# Mutating an antibody Fv against HapK

The target was the REDY-like protein HapK from an Actinomycetes bacterium.

Target sequence: MKIFVLYRLKDGVSFDTYKRWSLGEDQPTLRVHTDVARFSVYATTAADASTAPYDVVEEIEVADLEAWTRVTESSDVKALGPAFEGFVDPDSVCILLGEEIAE

Starting Fv, numbered sequentially along each chain: VH: QVQLKESGPGLVAPSQSLSITCTVSGFSLTRYGVNWVRQPPGKGLEWLGMIWFGDDTDYNSALKSRLSISKDNSKSQVFLKMNSLHTDDTARYYCARNRYFGMDYWGQGTTLTVSS VL: DIQMTQSPASLSASVGETVTITCRASGNIGFFLAWYQQKQGKSPQLLVYYANYLLDGVPSRFSGSGSGTQYSLKINSLQPEDFGSYYCQHSESYPWTFGGGTKLEIK

The predicted pose of the binder on its target:
């Protein structure tokens, strides 16, 4: 099961500073959680900037929604909240649950 | 337990070079960056620079031509080197762990005196 | 470079009083603001990060606030152990810079 978290960064936030947080705090914290099989973070661009609603797409692989709930309730993951609120435009946050279309 | 400890020469002559070692324990240098900060006697704090959890460094622009920060992850050591010392470089030198884009754990500091 | 102007430079207060220390940044620093306490002869200690979040173990009588270019550290009901020097520090851009400090003395 995939969890997609999409968002824009707040105006005035340096992408380099976001990247340092992403690599140094966010990604290591999520990747060591036993319920997280995979965590990837993408800087996104669009062919047309007027149609690019998101700056970042996160992809998290978990077994099921119960596993995702355990991840989001863990103290180490909750501790990421302050920085997320500081970097991210809250009105832009989109969370999608994804299943691969396959056989 | 997170700990940092600075070790340096104490007294150095002008125009020579400074080398200070920060030895860390309780965390990995592949997970956390380390800052260097100095404090002249009776004065405030001055950020010197840092090395990130990778090998990337950032320096105080006024001192950049004289500073070098490096590390050895396997020895849990961070190194500060400063060339062309002046008497104005007399200060207490701290290393501090980077977290939250701030410094959550500090060493006790080591005093450098630059005097002829 | 962003300069941090901290005020007052010194402050005298009694135990039980409430005090406020302020920092002004020369440019917008958003939430990239930390506060430190330094007691005489000791290393600085982090109190507040991201402008208004208390580090674990810091007493709840401390609070940080502000945004943009203006920030405050408030200490409610001063205790004897709160006397010392306080510094703000920004991390929005390089170099990182500290305010000039505020010496808080017992009256």
């Amino acid at each position: 099961m995939k969890i997609f978290v999409l968002y824009r960064l707040k105006d005035g936030v340096s992408f380099d500073t976001y990247k340092r947080w992403s690599l140094g705090e966010d990604q290591p914290t999520l990747r060591v959680h036993t319920d997280v099989a995979r965590f990837s973070v993408y800087a996104t661009t669009a062919a047309d900037a007027s149609t690019a609603p998101y700056d970042v797409v996160e992809e998290i692989e978990v077994a099921d929604l119960e596993a995702w709930t355990r991840v989001t309730e863990s103290s180490d993951v909750k501790a990421l909240g302050p920085a997320f609120e500081g970097f991210v435009d809250p009105d832009s946050v989109c969370i999608l649950l994804g299943e691969e279309i396959a056989e | 337990q997170v700990q940092l400890k600075e070790s340096g020469p104490g007294l150095v002559a002008p125009s020579q070079s400074l080398s200070i070692t920060c030895t860390v324990s309780g965390f990995s240098l592949t997970r956390y960056g380390v800052n260097w900060v100095r404090q002249p006697p009776g004065k405030g704090l001055e950020w010197l620079g840092m090395i990130w959890f990778g090998d990337d460094t950032d320096y105080n622009s006024a001192l950049k031509s004289r500073l070098s920060i490096s590390k050895d992850n396997s020895k849990s050591q961070v190194f500060l080197k400063m060339n062309s010392l002046h008497t104005d470089d007399t200060a207490r030198y701290y290393c501090a762990r980077n977290r939250y884009f701030g410094m959550d754990y500090w060493g006790q500091g080591t005093t450098l005196t630059v005097s002829s | 470079d962003i300069q941090m102007t901290q005020s007052p430079a010194s402050l005298s207060a009694s135990v039980g009083e409430t005090v406020t220390i302020t920092c002004r940044a020369s440019g917008n620093i958003g939430f990239f603001l930390a506060w430190y306490q330094q007691k005489q002869g000791k290393s600085p200690q982090l109190l507040v990060y991201y402008a208004n979040y208390l580090l674990d173990g810091v007493p709840s009588r401390f609070s940080g606030s502000g945004s943009g270019t203006q920030y405050s550290l408030k200490i409610n009901s001063l205790q004897p152990e709160d006397f010392g020097s306080y510094y703000c520090q920004h991390s929005e851009s390089y170099p990182w810079t500290f305010g000039g400090g505020t010496k808080l003395e017992i009256k």

All structures and outcomes came from computation, and none was measured in an experiment.

## The VH CDR3 and CDR2 loops

The first candidate carried VH Gly102→Ala, at a CDR3 position with no lasting contact with the target. Its predicted binding was stronger than that of the starting design, and it became the reference, the design on which further mutations were made and judged. Ala102 made no lasting contact either, and VL Tyr94 lost its hydrogen bond to target Arg20. The contacts did not explain the gain, though replacing a flexible glycine may have steadied the loop.

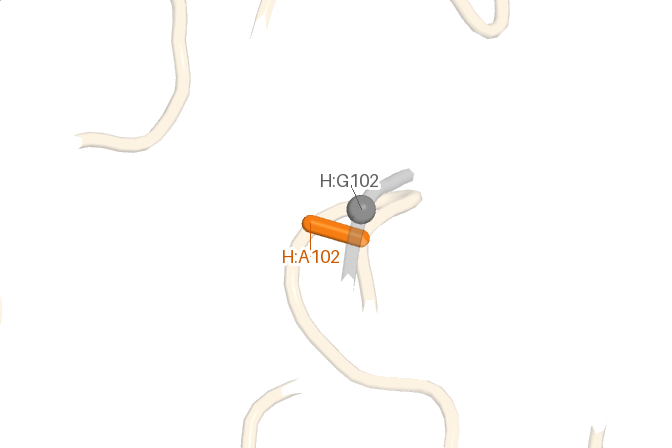
VH Gly102→Ala, with the old side chain gray and the new one orange; target residues, blue in the close-ups, were too distant to draw here. Throughout, dashed lines are the polar contacts of just the one model drawn; only those that persist from model to model count as bonds in the text.

VH Phe53→Gln put a polar amide in place of a CDR2 ring that rested against target Leu23 and Gly24. With this mutation, the Fv was predicted to bind far less tightly, and Phe53 was kept. The complex could not be modelled with confidence, so there were no new contacts to interpret. Loss of a nonpolar fit against the target helix was a plausible cause.

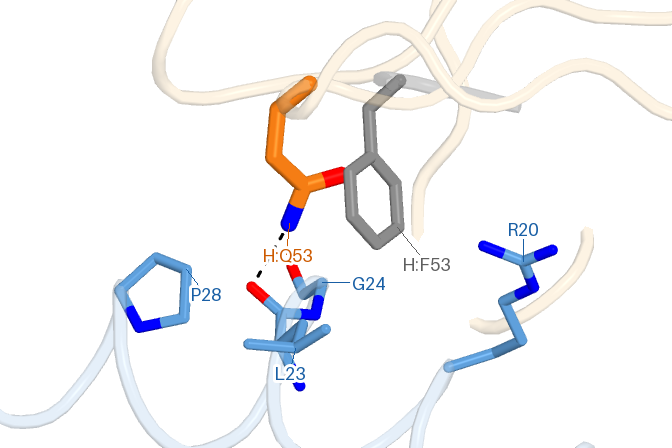
VH Phe53→Gln with target Arg20, Leu23, Gly24 and Pro28.

VH Asn98→Glu added a negative charge to CDR3, where the asparagine had no regular partner on the target. Modelled engagement with the target intensified, and Glu98 joined Ala102 in the reference. The glutamate formed no stable contact itself, but neighboring VH Arg99 gained a salt bridge to target Glu25, while VH Tyr100 lost its backbone hydrogen bond to that residue. The benefit was probably indirect, with the loop settling so that opposite charges could pair.

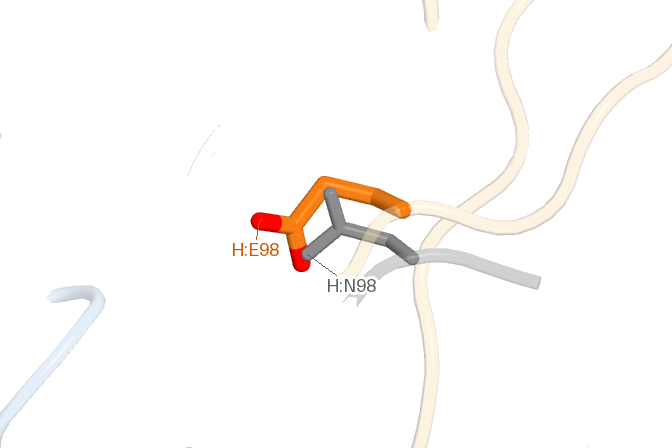
VH Asn98→Glu, with no target residue near enough to show.

VH Phe53→Gln was then tried on the updated reference, where the ring still lay against target Leu23 and Gly24. The prediction was that binding would be compromised, and the reference stood. Gln53 only grazed target Gly24 and made no contact with Leu23. A flexible polar side chain seemed a poor substitute for a flat ring, which can cover both a leucine and the backbone exposed at a glycine.

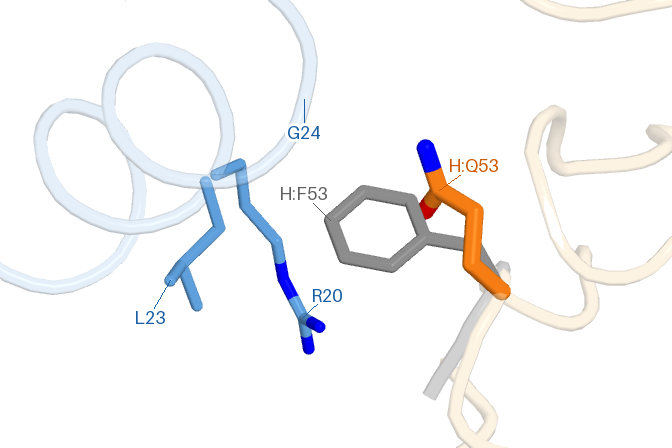
VH Phe53→Gln with target Arg20, Leu23 and Gly24.

## The VL CDR3 and CDR1 loops

VL Trp96→Tyr shrank a CDR3 aromatic residue that had no persistent target contact. Computed binding for this candidate was much weaker than for the reference, so it was set aside. Tyr96 also stayed off the target. VL Tyr94 now lay against target Arg20 and hydrogen bonded to it, while VH Asp56 lost the salt bridge it made to that arginine in the reference (in the starting design, VH Asp58 had filled this role). The tryptophan may have supported the loops around target Arg20 from beneath, as this position commonly sits where VH meets VL.

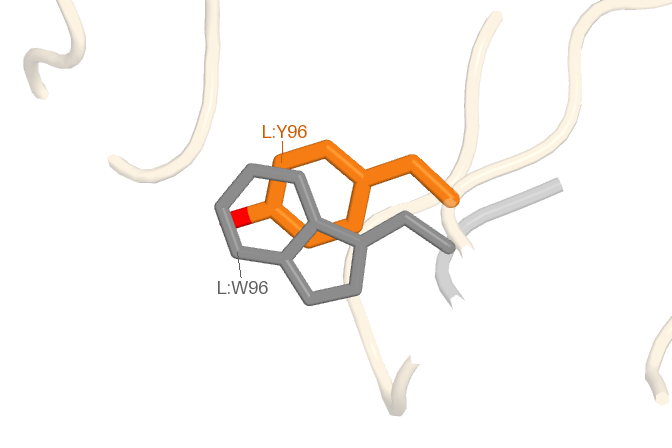
VL Trp96→Tyr, with no target residue close enough to appear.

VL Ser91→Gly removed another CDR3 side chain without a steady partner on the target. With it, the Fv appeared in the model to bind much less tightly, and the serine stayed. Gly91 brushed target Thr17, VL Glu92 gained a backbone hydrogen bond to Thr17, and VL Tyr94 again packed and hydrogen bonded against target Arg20. These added contacts did not account for the drop. Glycine may have loosened the loop.

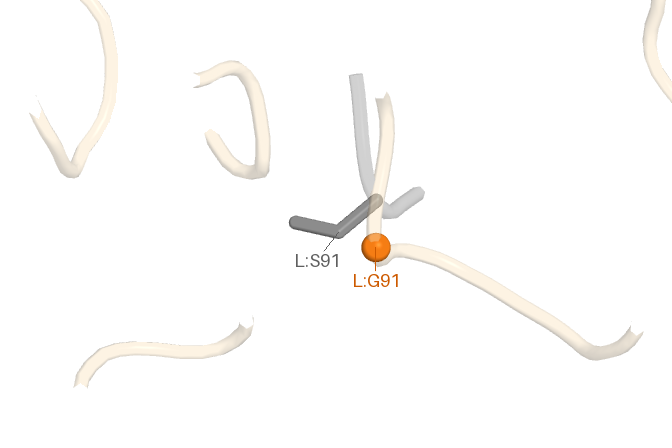
VL Ser91→Gly, with no target residue within drawing range.

VL Phe32→Ala cut away a CDR1 ring that touched target Thr17 and Phe87. Predicted engagement faded, and the mutation was dropped. Ala32 kept neither contact, although VH Tyr100 came to rest against target Glu25. A methyl group was probably too short to cover the threonine and the aromatic ring that phenylalanine had reached.

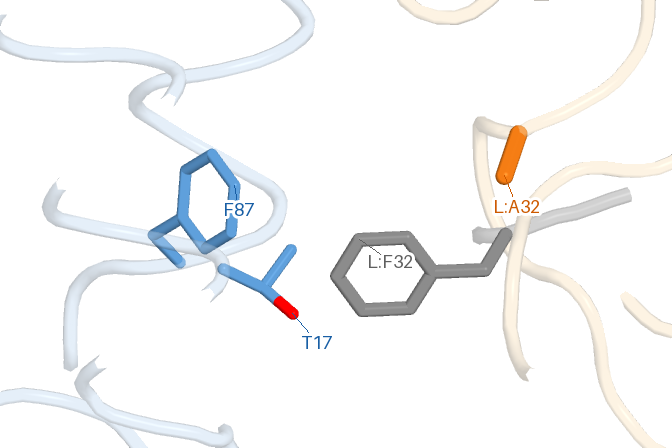
VL Phe32→Ala with target Thr17 and Phe87.

## Along the target helix from Thr17 to Pro28

VH Trp52→Arg replaced the CDR2 indole that lay against target Arg20. Binding would be severely compromised, according to the prediction, and Trp52 was retained. No reliable arrangement of the complex emerged. An aromatic face is a favorable partner for arginine, so the mutation probably traded that packing for repulsion between two positive charges.

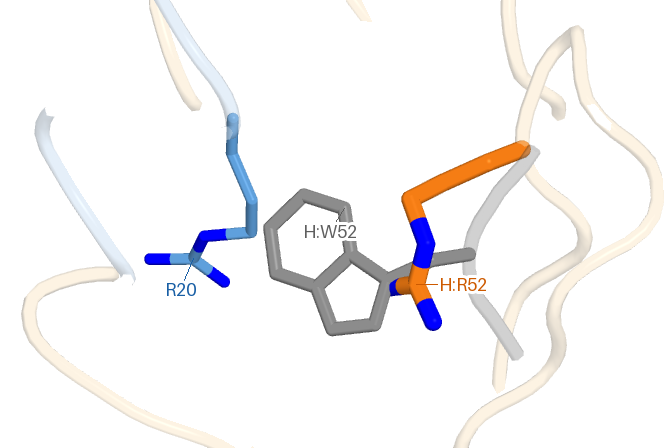
VH Trp52→Arg with target Arg20.

VH Asp56→Thr removed the CDR2 carboxylate that formed a salt bridge with target Arg20. This candidate's predicted binding was far weaker than that of the reference, which was left unchanged. Thr56 hardly reached the arginine, and VH Arg31 gained a hydrogen bond to the backbone of target Gly24. That bond apparently could not make up for the lost charge pair.

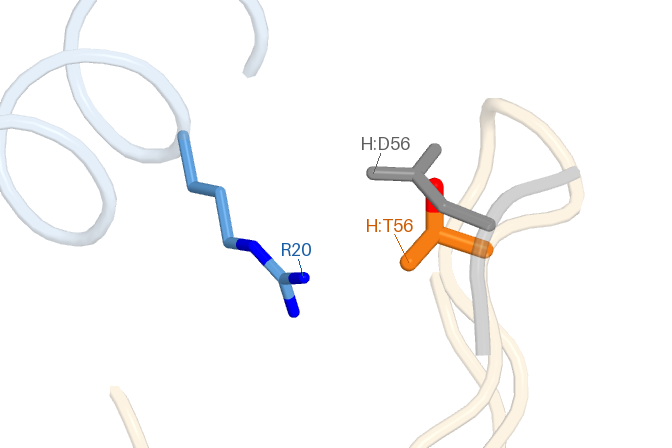
VH Asp56→Thr with target Arg20.

VL Tyr94→Phe deleted the hydroxyl from a CDR3 residue in glancing contact with target Asp16 and Arg20. With this mutation, the Fv was expected to bind less tightly, so the tyrosine remained. Phe94 had no consistent contact with the target. The hydroxyl likely suited these charged neighbors better than a bare ring, even without a steady hydrogen bond.

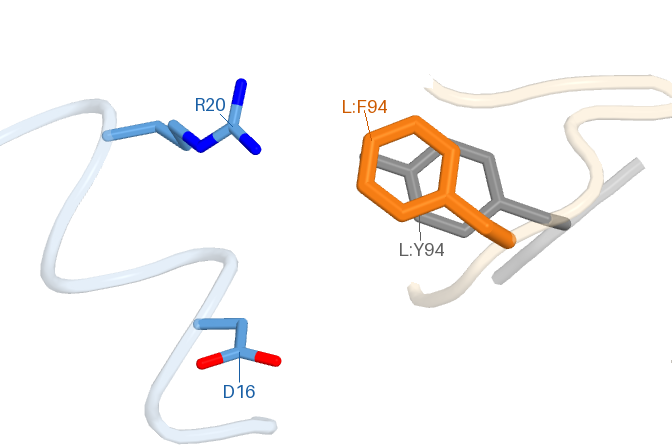
VL Tyr94→Phe with target Asp16 and Arg20.

VH Arg31→Leu changed the CDR1 residue that leaned on target Pro28. Computed engagement weakened, and Arg31 was kept. Leu31 made no lasting contact with the proline or any other target residue. Although leucine is more hydrophobic, its shorter, branched chain may have lacked the necessary reach.

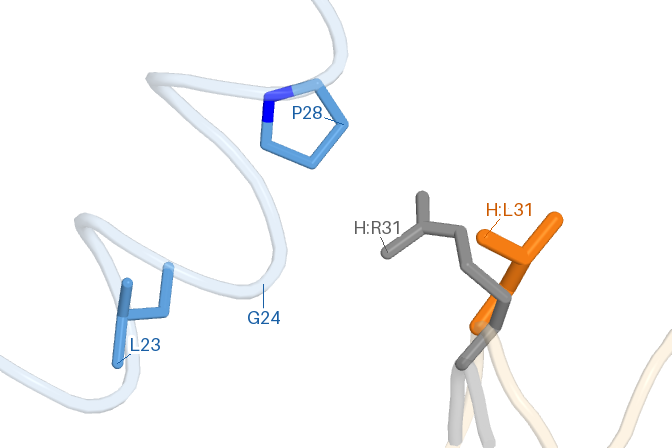
VH Arg31→Leu with target Leu23, Gly24 and Pro28.

VH Asp56→Ser placed a small hydroxyl side chain at the site of the salt bridge to target Arg20. The model indicated that binding would be impaired, and the aspartate stayed. Ser56 did hydrogen bond to the arginine, which may explain why it cost less than threonine had. Together, the two substitutions suggested that a neutral hydrogen bond only partly replaced the negative charge.

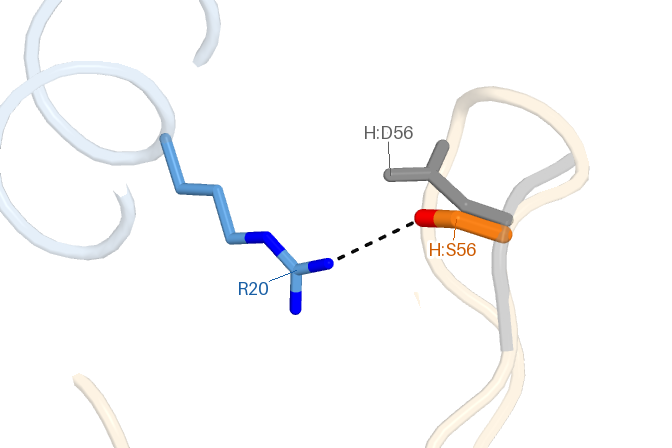
VH Asp56→Ser with target Arg20.

VH Phe101→Leu altered the CDR3 residue nestled among target Thr17, Arg20, Trp21 and Phe87. Its modelled binding was far weaker than that of the reference, and it was not carried forward. Leu101 still touched target Thr17 and Phe87 but no longer reached Arg20 or Trp21. VH Arg99 lost its salt bridge to target Glu25, the like-charged VH Glu98 came close to that glutamate, and VL Phe31 parted from target Phe87. VL Glu92 gained hydrogen bonds to target Ser14 and Thr17, both involving backbone. The full ring seemed necessary to span this site between two target helices and to hold nearby contacts in place.

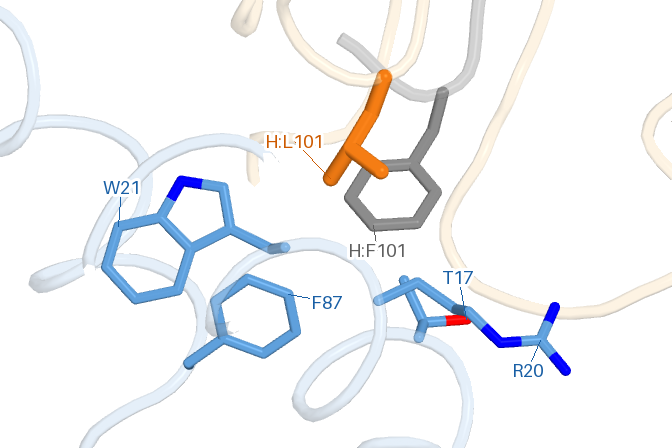
VH Phe101→Leu with target Thr17, Arg20, Trp21 and Phe87.

## VL CDR2 at target Pro82 and Ala83

VL Tyr50→Val shortened a side chain that covered target Pro82 and Ala83. With valine there, the Fv was predicted to bind far less tightly, and the reference kept Tyr50. Val50 held on to the proline but lost the alanine. The tyrosine's length and broad face were probably needed to cover this part of the helix.

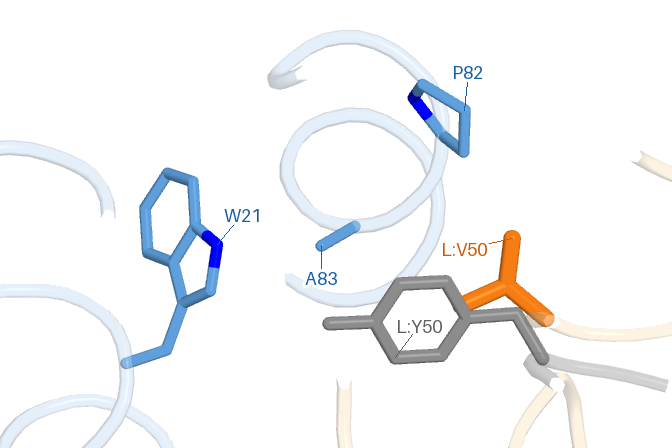
VL Tyr50→Val with target Trp21, Pro82 and Ala83.

VL Tyr53→Val made the same exchange at a residue that touched target Pro82. Predicted engagement intensified, and Val53 entered the reference alongside VH Glu98 and Ala102. The valine still sat against target Pro82, and VH Tyr100 gained packing against target Glu25. A compact nonpolar group seemed sufficient for the proline, and shedding bulk may have let the Fv seat better elsewhere.

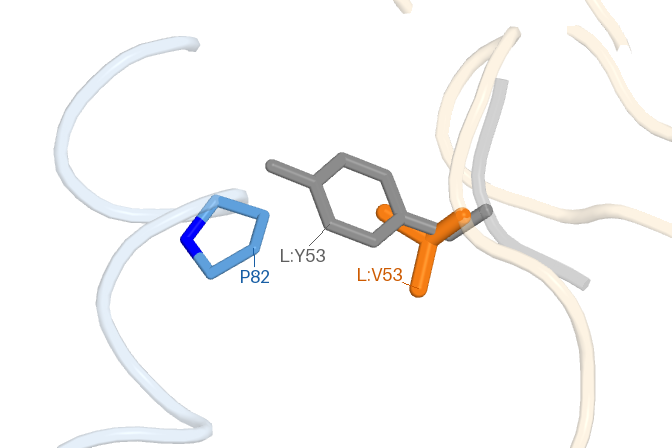
VL Tyr53→Val with target Pro82.

## VH rings at target Arg20 and Glu25

VH Trp52→Tyr offered a smaller aromatic ring in place of the indole against target Arg20. By the prediction, binding would be greatly compromised, and the tryptophan was kept. Tyr52 still lay against the arginine and added a hydrogen bond to its backbone. VL Tyr94 also packed and hydrogen bonded there, and VH Tyr100 regained its backbone hydrogen bond to target Glu25, but the salt bridge from VH Asp56 to target Arg20 disappeared. The broad indole may have held the arginine in position for that charge pair, which the added hydrogen bonds apparently could not replace.

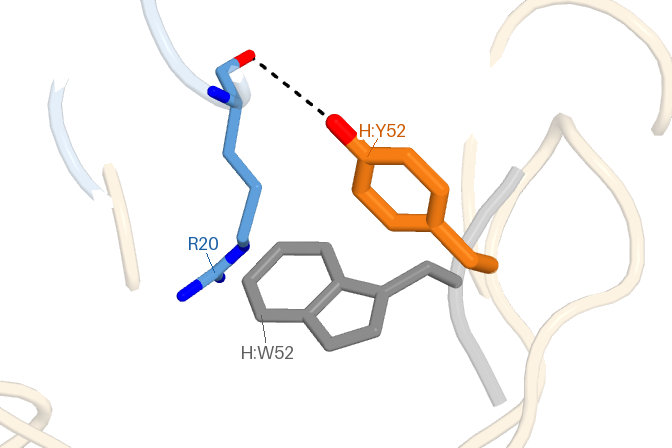
VH Trp52→Tyr with target Arg20.

VH Tyr100→His exchanged the CDR3 ring resting on target Glu25 for a smaller, more polar one. Computed binding for this candidate was on par with that of the reference, which kept Tyr100. His100 hydrogen bonded to target Glu25 through both backbone and side chain, and VL Tyr50 bonded to it as well. However, VH Arg99 lost its salt bridge to that glutamate, and the negative VH Glu98 drew near it. The added hydrogen bonds and the poorer charge arrangement may have roughly cancelled.

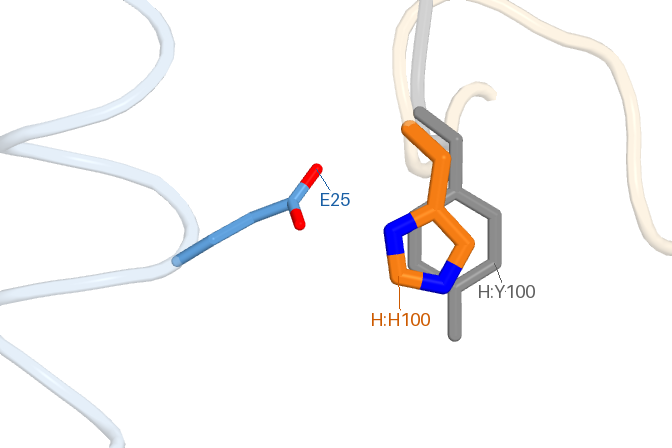
VH Tyr100→His with target Glu25.

## The whole interface

The best design combined VH Asn98→Glu, VH Gly102→Ala and VL Tyr53→Val. It was predicted to bind far more strongly than the starting Fv, and its interface was modelled with confidence.

Final sequence: VH: QVQLKESGPGLVAPSQSLSITCTVSGFSLTRYGVNWVRQPPGKGLEWLGMIWFGDDTDYNSALKSRLSISKDNSKSQVFLKMNSLHTDDTARYYCARERYFAMDYWGQGTTLTVSS VL: DIQMTQSPASLSASVGETVTITCRASGNIGFFLAWYQQKQGKSPQLLVYYANVLLDGVPSRFSGSGSGTQYSLKINSLQPEDFGSYYCQHSESYPWTFGGGTKLEIK

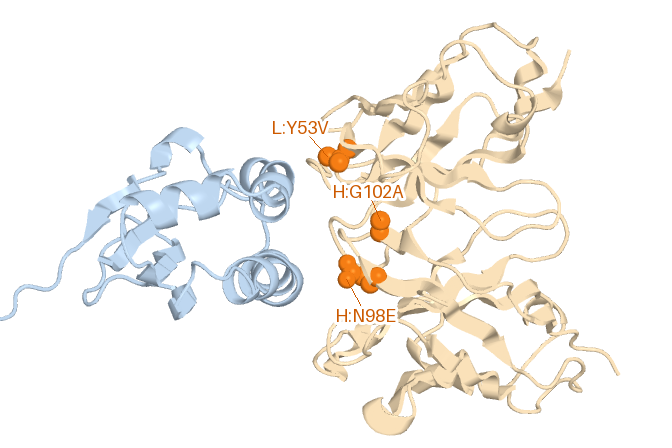
The final complex, with the target pale blue, the Fv pale orange and the side chains that differ from the start as orange spheres.

The predictions favored large aromatic side chains across the two target helices. These were VH Phe101 among target Thr17, Arg20, Trp21 and Phe87; VH Trp52 on target Arg20; VH Phe53 on target Leu23 and Gly24; VL Phe32 on target Thr17 and Phe87; and VL Tyr50 on target Ala83. VL Phe31 covered target Ala83, Gly86 and Phe87, but was never mutated.

They also favored opposite charges at two sites: VH Asp56 facing target Arg20, and VH Arg99 facing target Glu25, although the evidence for the latter was indirect. Around this core, they preferred a long arginine at VH 31, a tyrosine with its hydroxyl at VL 94 and a compact valine at VL 53. Away from direct contact, they favored VH Glu98 and Ala102 and the original VL Ser91 and Trp96, possibly because these shaped the loops.

The predictions argued against shrinking the core rings, making VH 53 polar, neutralizing VH Asp56 or setting a positive charge against target Arg20. Extra hydrogen bonds brought no predicted gain when they came at the cost of a salt bridge or aromatic packing.